Target, a DinB-like domain-containing protein from Rhodonellum: MSSNQPESFSPLLIQHILGGNAFVKIEEILSKIKFKELGLKFSGLPYSFWQVFEHMRIAQKDILEFSTSSNYKELSWPEEYWPTNDLPDSPEHWINTQKDFFDDREKFNAFLLNNTKSLLHPFPYGTGQTLFREALLILEHNAYHTGQLMIILRMLEAES

Starting binder: MKKLKKEWVEETIEMFRKKLDNIKEELREEFGEEDEEVKEIIKAIERDEKEIVEEFKKFLENQ

Here is the predicted structure of the unmutated complex.
Amino acid sequence: MSSNQPESFSPLLIQHILGGNAFVKIEEILSKIKFKELGLKFSGLPYSFWQVFEHMRIAQKDILEFSTSSNYKELSWPEEYWPTNDLPDSPEHWINTQKDFFDDREKFNAFLLNNTKSLLHPFPYGTGQTLFREALLILEHNAYHTGQLMIILRMLEAES
Amino acid sequence: MKKLKKEWVEETIEMFRKKLDNIKEELREEFGEEDEEVKEIIKAIERDEKEIVEEFKKFLENQ
Repeated sequence: MSSNQPESFSPLLIQHILGGNAFVKIEEILSKIKFKELGLKFSGLPYSFWQVFEHMRIAQKDILEFSTSSNYKELSWPEEYWPTNDLPDSPEHWINTQKDFFDDREKFNAFLLNNTKSLLHPFPYGTGQTLFREALLILEHNAYHTGQLMIILRMLEAES
Repeated sequence: MKKLKKEWVEETIEMFRKKLDNIKEELREEFGEEDEEVKEIIKAIERDEKEIVEEFKKFLENQ
């Protein structure tokens, strides 16, 4: 190993999970969307803002649960990875969805910091998955869907 | 008023690629480009990049 190598990949992974390096932060997107716009669908785009964001939350939580528990219960694809409605049930549901997303992101990042020496070791209860690979999945999947949300937001702003 | 533009698609793809390029560059700089683990990680990122760019295109091609 190089003598100049940092002790762990975790800080790098965390920075990219938090975002902001050449890619928009999800917090910026969320600061611009209005509650009444959450359920709007545009011709040719298959999902509302709410549906995409809630999918992000569900997928991130699923990765967190797998990474942190040997008793992980697999969700049914695609039904349990997507909401059934175009909108949250209430403004409070929307607030809680956002809180849950960020709380889970914080939990995952804390887990990365607490498991720096085992990032590349397969989980004993997995089929070859590593914490490093799960972190990479979060950062890539969140960036992908943040990109979709950015496009939806641009469509909404073009309407105004 | 505005329809989905090809330039929005291309901008989003380019931003995503740049994010992944930054990760790869940081891995090389901080952990050494000759390190075998770094090489394998970069290969995995490149495979993911190809798949995700295709998903962006599919999301938007139904206009």

All structures and binding effects here are computed, not measured, and may be mistaken.

## Step 1

Q: Indicate whether p.Ile23Asn with p.Asp35Ile raises, lowers, or preserves predicted binding relative to the starting binder, our first reference.

A: Lowers it sharply, leaving no reliable pose. Ile23 lies against target His16 and Leu139, while Asp35, in a loop, has no lasting contact. Polar asparagine probably suits that largely greasy patch poorly, though either replacement could contribute.

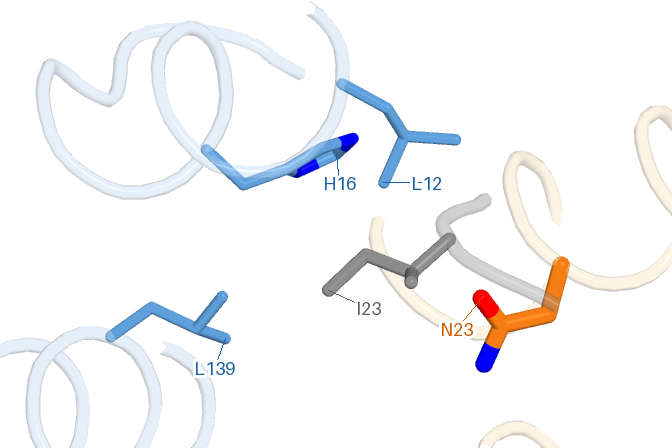
p.Ile23Asn overlaid on the earlier pose near Leu12, His16 and Leu139, with the old side chain gray, the new orange and target residues blue. In every panel, a dashed line is a polar contact in that particular model; the text goes by what most predictions agree on, which may be fewer bonds.

## Step 2

Q: Does p.Leu27Phe with p.Ile41Lys compromise predicted recognition of the target?

A: Yes, severely, and no dependable pose emerges. In the reference, Leu27 meets target Phe9 and Leu12, and Ile41 meets Phe9 and Phe132. Added bulk, a buried charge, or both may disrupt this hydrophobic cluster.

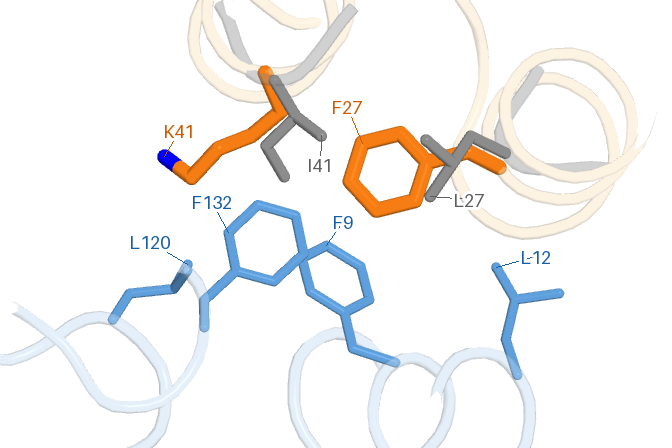
p.Leu27Phe and p.Ile41Lys near target Phe9, Leu12 and Phe132.

## Step 3

Q: Is my colleague right that p.Ile23Leu with p.Glu37Asp binds more poorly than the reference?

A: No, it is predicted to bind more strongly. Leu23, in the first helix, keeps target His16 and Leu139 and adds Leu12, while Asp37 retains the contact with Leu120. Leucine's different branching may fit better, although it is not tested alone. This variant becomes the reference.

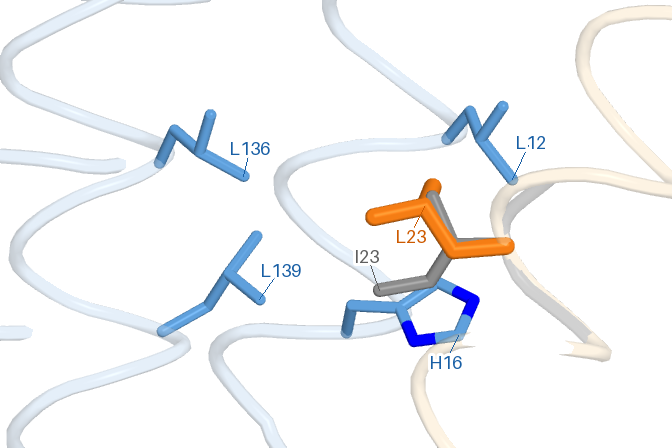
p.Ile23Leu among target Leu12, His16 and Leu139.

## Step 4

Q: How does p.Leu4Ala with p.Thr12Ile look for binding?

A: Unremarkable, with predicted binding about unchanged. Ala4 gives up target Met155, which binder Lys5 picks up. Ile12 extends threonine's contact with target Gly147 to Phe23, Met150 and Ile151. Gain and loss may cancel, and neither replacement is kept.

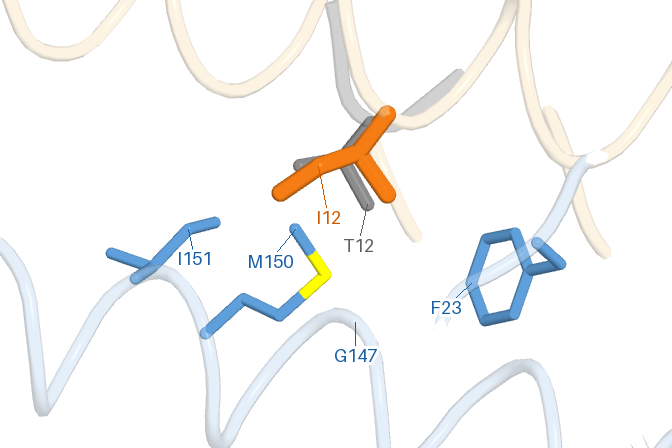
p.Thr12Ile beside target Phe23, Gly147, Met150 and Ile151.

## Step 5

Q: Indicate whether p.Met1Ser with p.Leu4Ile raises, lowers, or preserves predicted binding.

A: Raises it. In the N-terminal loop, Ser1 loses methionine's contact with target Glu159, but Ile4 reaches Gly44, Leu45 and Ile151 as well as leucine's partner, Met155. Broader nonpolar packing plausibly anchors this end, though the replacements share the credit. Both enter the reference.

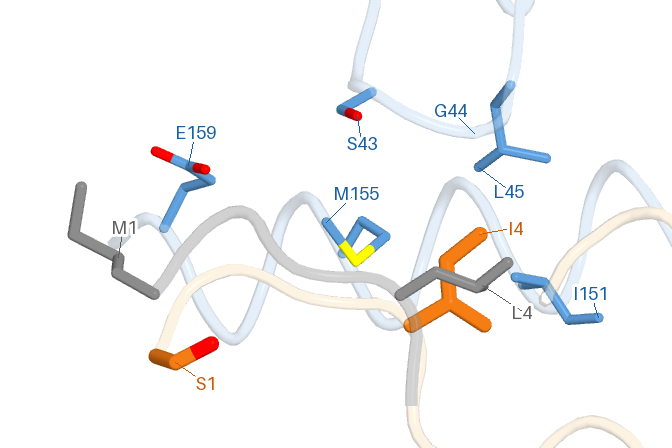
p.Leu4Ile and p.Met1Ser near target Gly44, Leu45, Ile151, Met155 and Glu159.

## Step 6

Q: Does p.Glu30Asp with p.Asp37Leu compromise predicted recognition?

A: Yes, recognition suffers. Asp30 touches target Pro6, where glutamate had no steady partner, and Leu37 meets Leu120 just as aspartate did. These contacts do not explain the decline, and the reference stands.

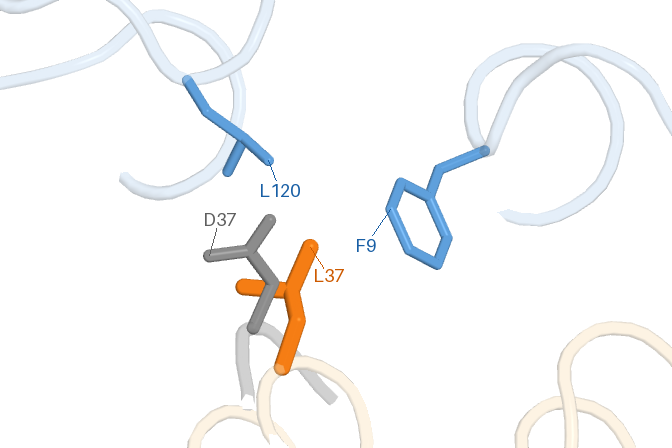
p.Asp37Leu near target Phe9 and Leu120.

## Step 7

Q: My colleague expects p.Asn22Lys with p.Glu26Phe to weaken binding. Do you agree?

A: Yes, the predicted loss is large. Lys22 settles against target Asn21 and Ala22, which asparagine only grazed. Phe26 keeps target Leu12 but cannot make glutamate's hydrogen bond to His16, a plausible cost. Binder Phe16 also loses target Phe23. The pair is dropped.

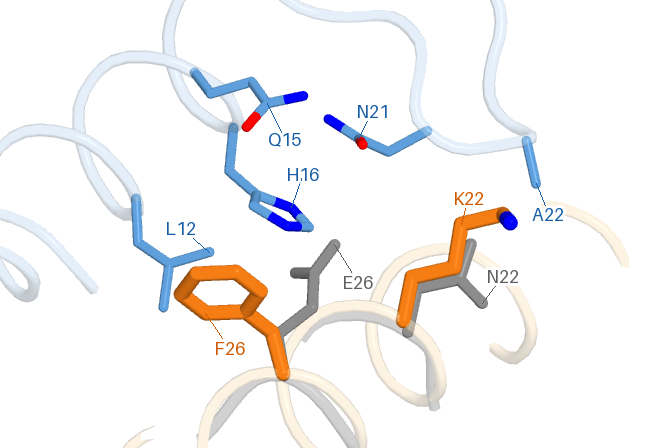
p.Glu26Phe and p.Asn22Lys near target Leu12, His16, Asn21 and Ala22.

## Step 8

Q: How does p.Glu11Asn with p.Ile52Glu look for binding?

A: Very poor; predicted binding falls steeply. Short, neutral Asn11 forfeits the salt bridge to target Arg154. Glu52, in the second helix, still touches target Tyr144 but puts a charge where a hydrocarbon sat. Either could hurt, and binder Thr12, Phe16 and Phe59 each lose a contact too. The reference stays.

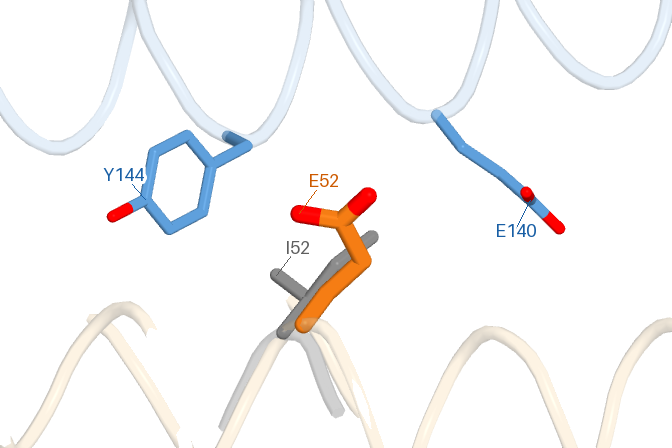
p.Ile52Glu beside target Glu140 and Tyr144.

## Step 9

Q: Indicate whether p.Trp8Gln with p.Lys19Trp raises, lowers, or preserves predicted binding.

A: Lowers it greatly. Trp8 rests on target Arg154 and Met155, which Gln8 merely brushes. Trp19 touches more of the target than lysine did, but loses Phe23 and the hydrogen bond to the His16 backbone. Binder Leu23 also parts from target Leu139. Losing one large ring and crowding in another may both cost, and neither replacement stays.

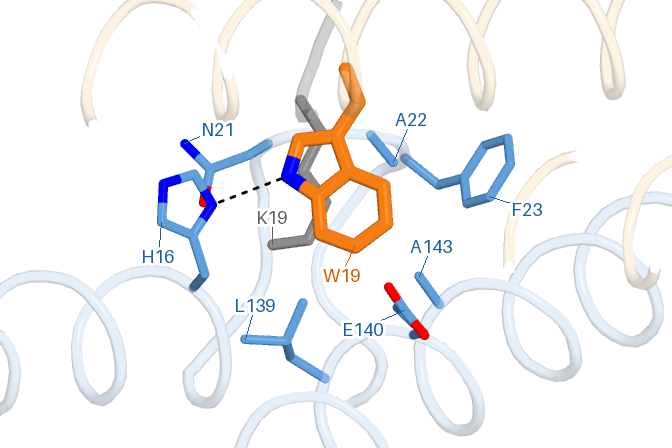
p.Lys19Trp among target His16, Asn21, Ala22, Phe23, Leu139, Glu140 and Ala143.

## Step 10

Q: Does p.Asn22Tyr with p.Asp48Glu compromise predicted recognition?

A: Yes, it declines. Tyr22 leans on target Asn21 and Ala22. Glu48, like aspartate, forms a salt bridge with target Arg133 while lying close to the similarly charged Glu140. The contacts reveal no clear cause, and the reference is retained.

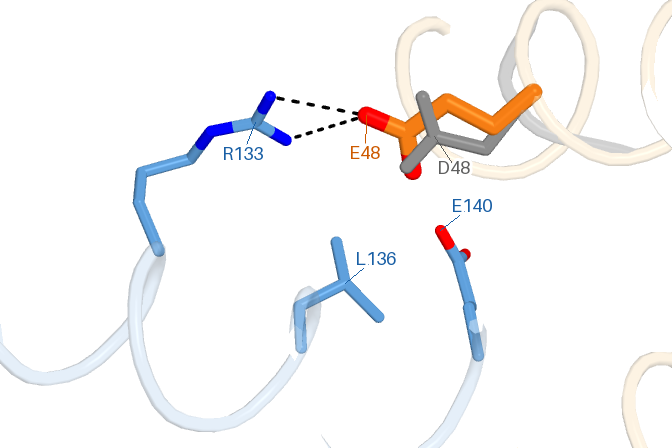
p.Asp48Glu near target Arg133, Leu136 and Glu140.

## Step 11

Q: Is it true, as my colleague thinks, that p.Glu55Gln with p.Phe56Glu binds more poorly?

A: Yes, the prediction agrees. Gln55 loosens its contact with target Tyr144. Glu56 gains a hydrogen bond to that tyrosine but loses phenylalanine's contact with Gly147. A ring probably covers this surface better than a carboxylate. Other packing is lost too, despite new N-terminal contacts with target Ser43. The pair is discarded.

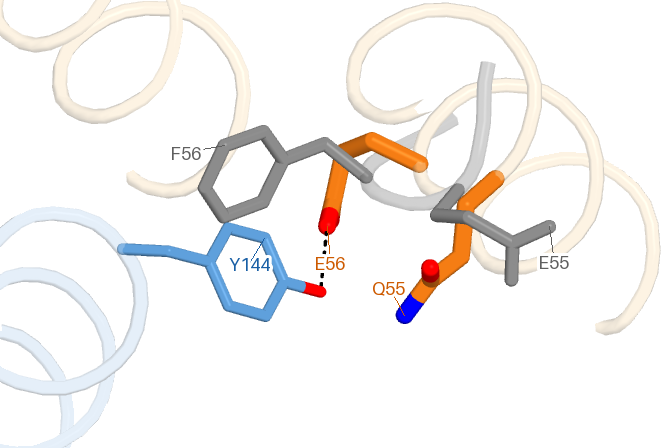
p.Phe56Glu and p.Glu55Gln at target Tyr144, with the old binder overlaid on the new pose.

## Step 12

Q: How does p.Glu26Gln with p.Arg47Ala look for binding?

A: Much the same as the reference in the prediction. Gln26 keeps target Leu12 and the His16 hydrogen bond, adding another to Gln15. Ala47 removes a positive charge near target Arg133. Hydrogen bonding at position 26 seems to matter more than charge. Neither replacement is adopted.

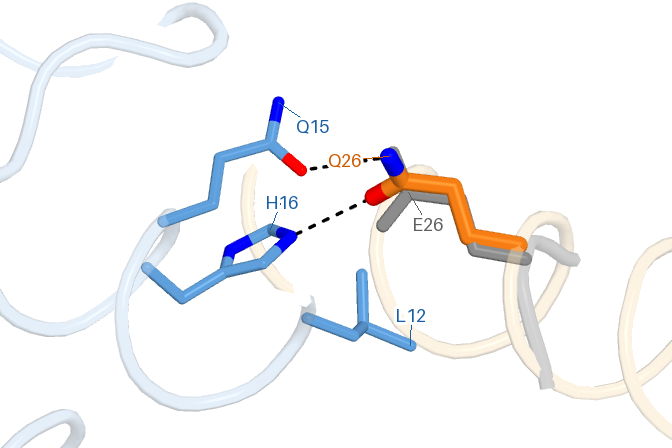
p.Glu26Gln beside target Leu12, Gln15 and His16.

## Step 13

Q: Indicate whether p.Lys2Ile with p.Thr12Val raises, lowers, or preserves predicted binding.

A: Roughly preserves it. Ile2 adds target Met155 and Ala158 to lysine's contact with Glu159. Val12, shaped like threonine, keeps target Phe23, Gly147 and Met150 and adds Ile151. As in step 4, a greasier position 12 brings no evident benefit, so the reference holds.

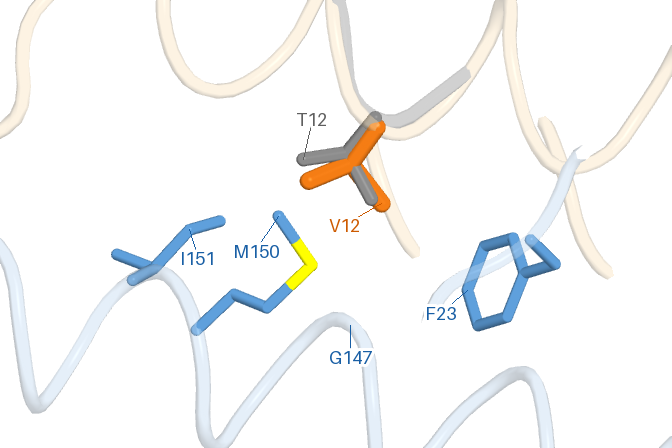
p.Thr12Val against target Phe23, Gly147, Met150 and Ile151.

## Step 14

Q: Does p.Leu20Ile with p.Ala44Ser compromise predicted recognition?

A: No, it is essentially unaffected. Ile20 loses leucine's faint contact with target Leu139 and Glu140, while Ser44 turns a glancing contact with Arg133 into a hydrogen bond. An exposed bond may gain little over one to water. Neither is carried forward.

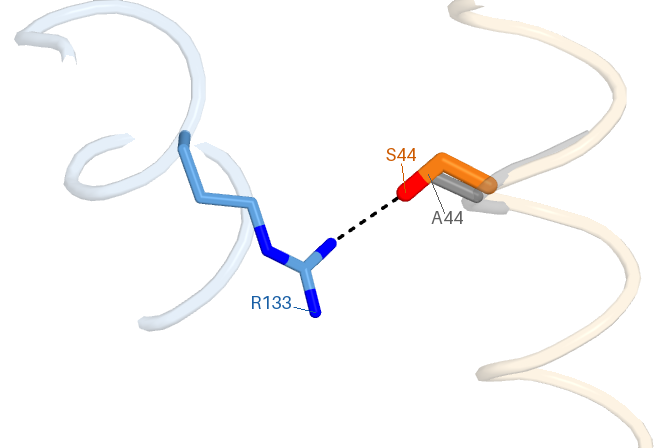
p.Ala44Ser next to target Arg133.

## Step 15

Q: My colleague suspects that p.Phe16Ile with p.Glu55Trp weakens binding. What is your opinion?

A: The prediction supports your colleague. Ile16 keeps target Phe23 and Ala143, and Trp55 keeps Tyr144. Elsewhere some contacts form, but binder Ile4, Thr12 and Ile52 lose target Met155, Met150 and Tyr144, respectively. The altered side-chain sizes may shift how the helices sit. The reference remains.

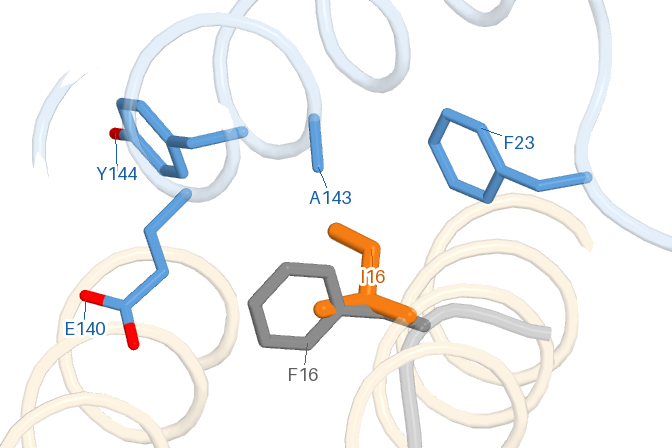
p.Phe16Ile near target Phe23, Ala143 and Tyr144.

## Step 16

Q: How does p.Phe31His with p.Glu55Lys look for binding?

A: Neutral, with little predicted change. His31 keeps target Phe9 and trades Ser8 for Pro6. Lys55 lies against target Tyr144 as glutamate did, suggesting that the chain's carbon stretch matters more than its charge. The pair is not kept.

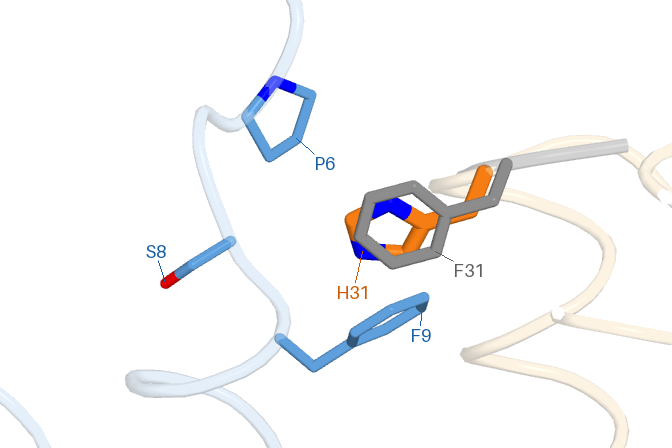
p.Phe31His near target Pro6, Ser8 and Phe9.

## Step 17

Q: Indicate whether p.Leu27Phe with p.Ile41Val raises, lowers, or preserves predicted binding.

A: Lowers it markedly. Phe27 keeps target Phe9 and Leu12 and adds Leu13, while the smaller Val41 retains Phe9 and Phe132. The contacts alone do not explain this. Phe27 also features in step 2's steep decline, so crowding is a suspect, but it is never tested alone. The reference stands.

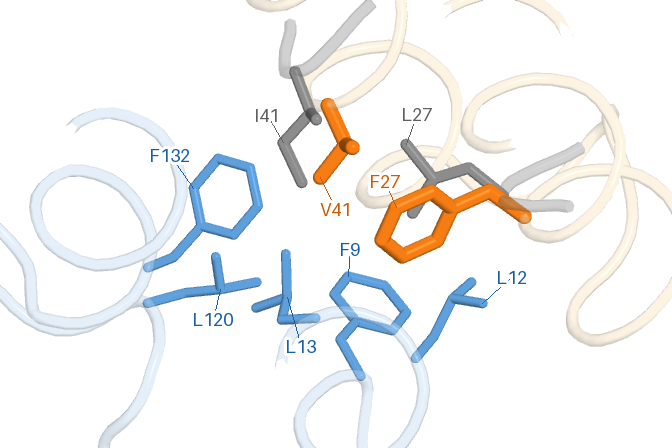
p.Leu27Phe and p.Ile41Val among target Phe9, Leu12, Leu13 and Phe132.

## What the target favors

The best design comes from step 5 and carries p.Met1Ser, p.Leu4Ile, p.Ile23Leu and p.Glu37Asp. It has a confidently modelled interface and is predicted to bind far better than the start.

Its sequence: SKKIKKEWVEETIEMFRKKLDNLKEELREEFGEEDEDVKEIIKAIERDEKEIVEEFKKFLENQ

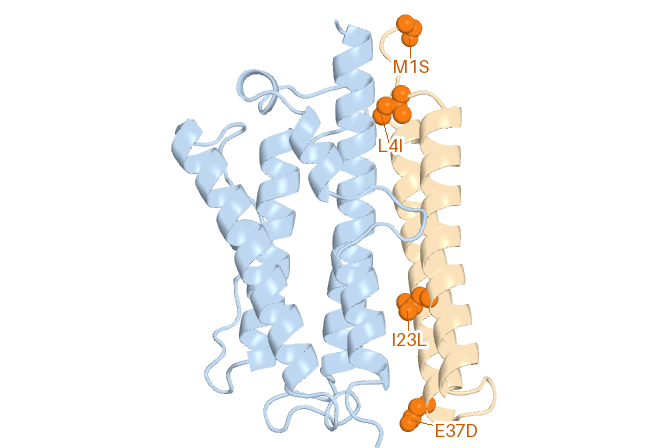
The final complex, with the target pale blue, the binder pale orange and side chains that differ from the start as orange spheres.

Because the replacements come in pairs, individual preferences are inferences. The predictions favor well-fitted nonpolar side chains along both binder helices. Leu23, Leu27 and Ile41 cover the target patch of Phe9, Leu12, Phe132 and Leu139. Ile4 and Trp8 sit around target Met155, Phe16 meets Phe23 and Ala143, and Ile52, Phe56 and Phe59 gather at Tyr144.

The favored polar partners are an acid at binder position 11 for target Arg154, aspartate at 48 for Arg133, and lysine at 19 with glutamate or glutamine at 26 for His16. Binder positions 2, 12, 20, 31, 44 and 47 tolerate the replacements tried, and 55 accepts either glutamate or lysine.

The predictions argue against polar or charged residues at binder positions 8, 23, 41, 52 and 56, and against large rings at 19, 26 and 27. Extra contacts alone do not promise better predicted binding.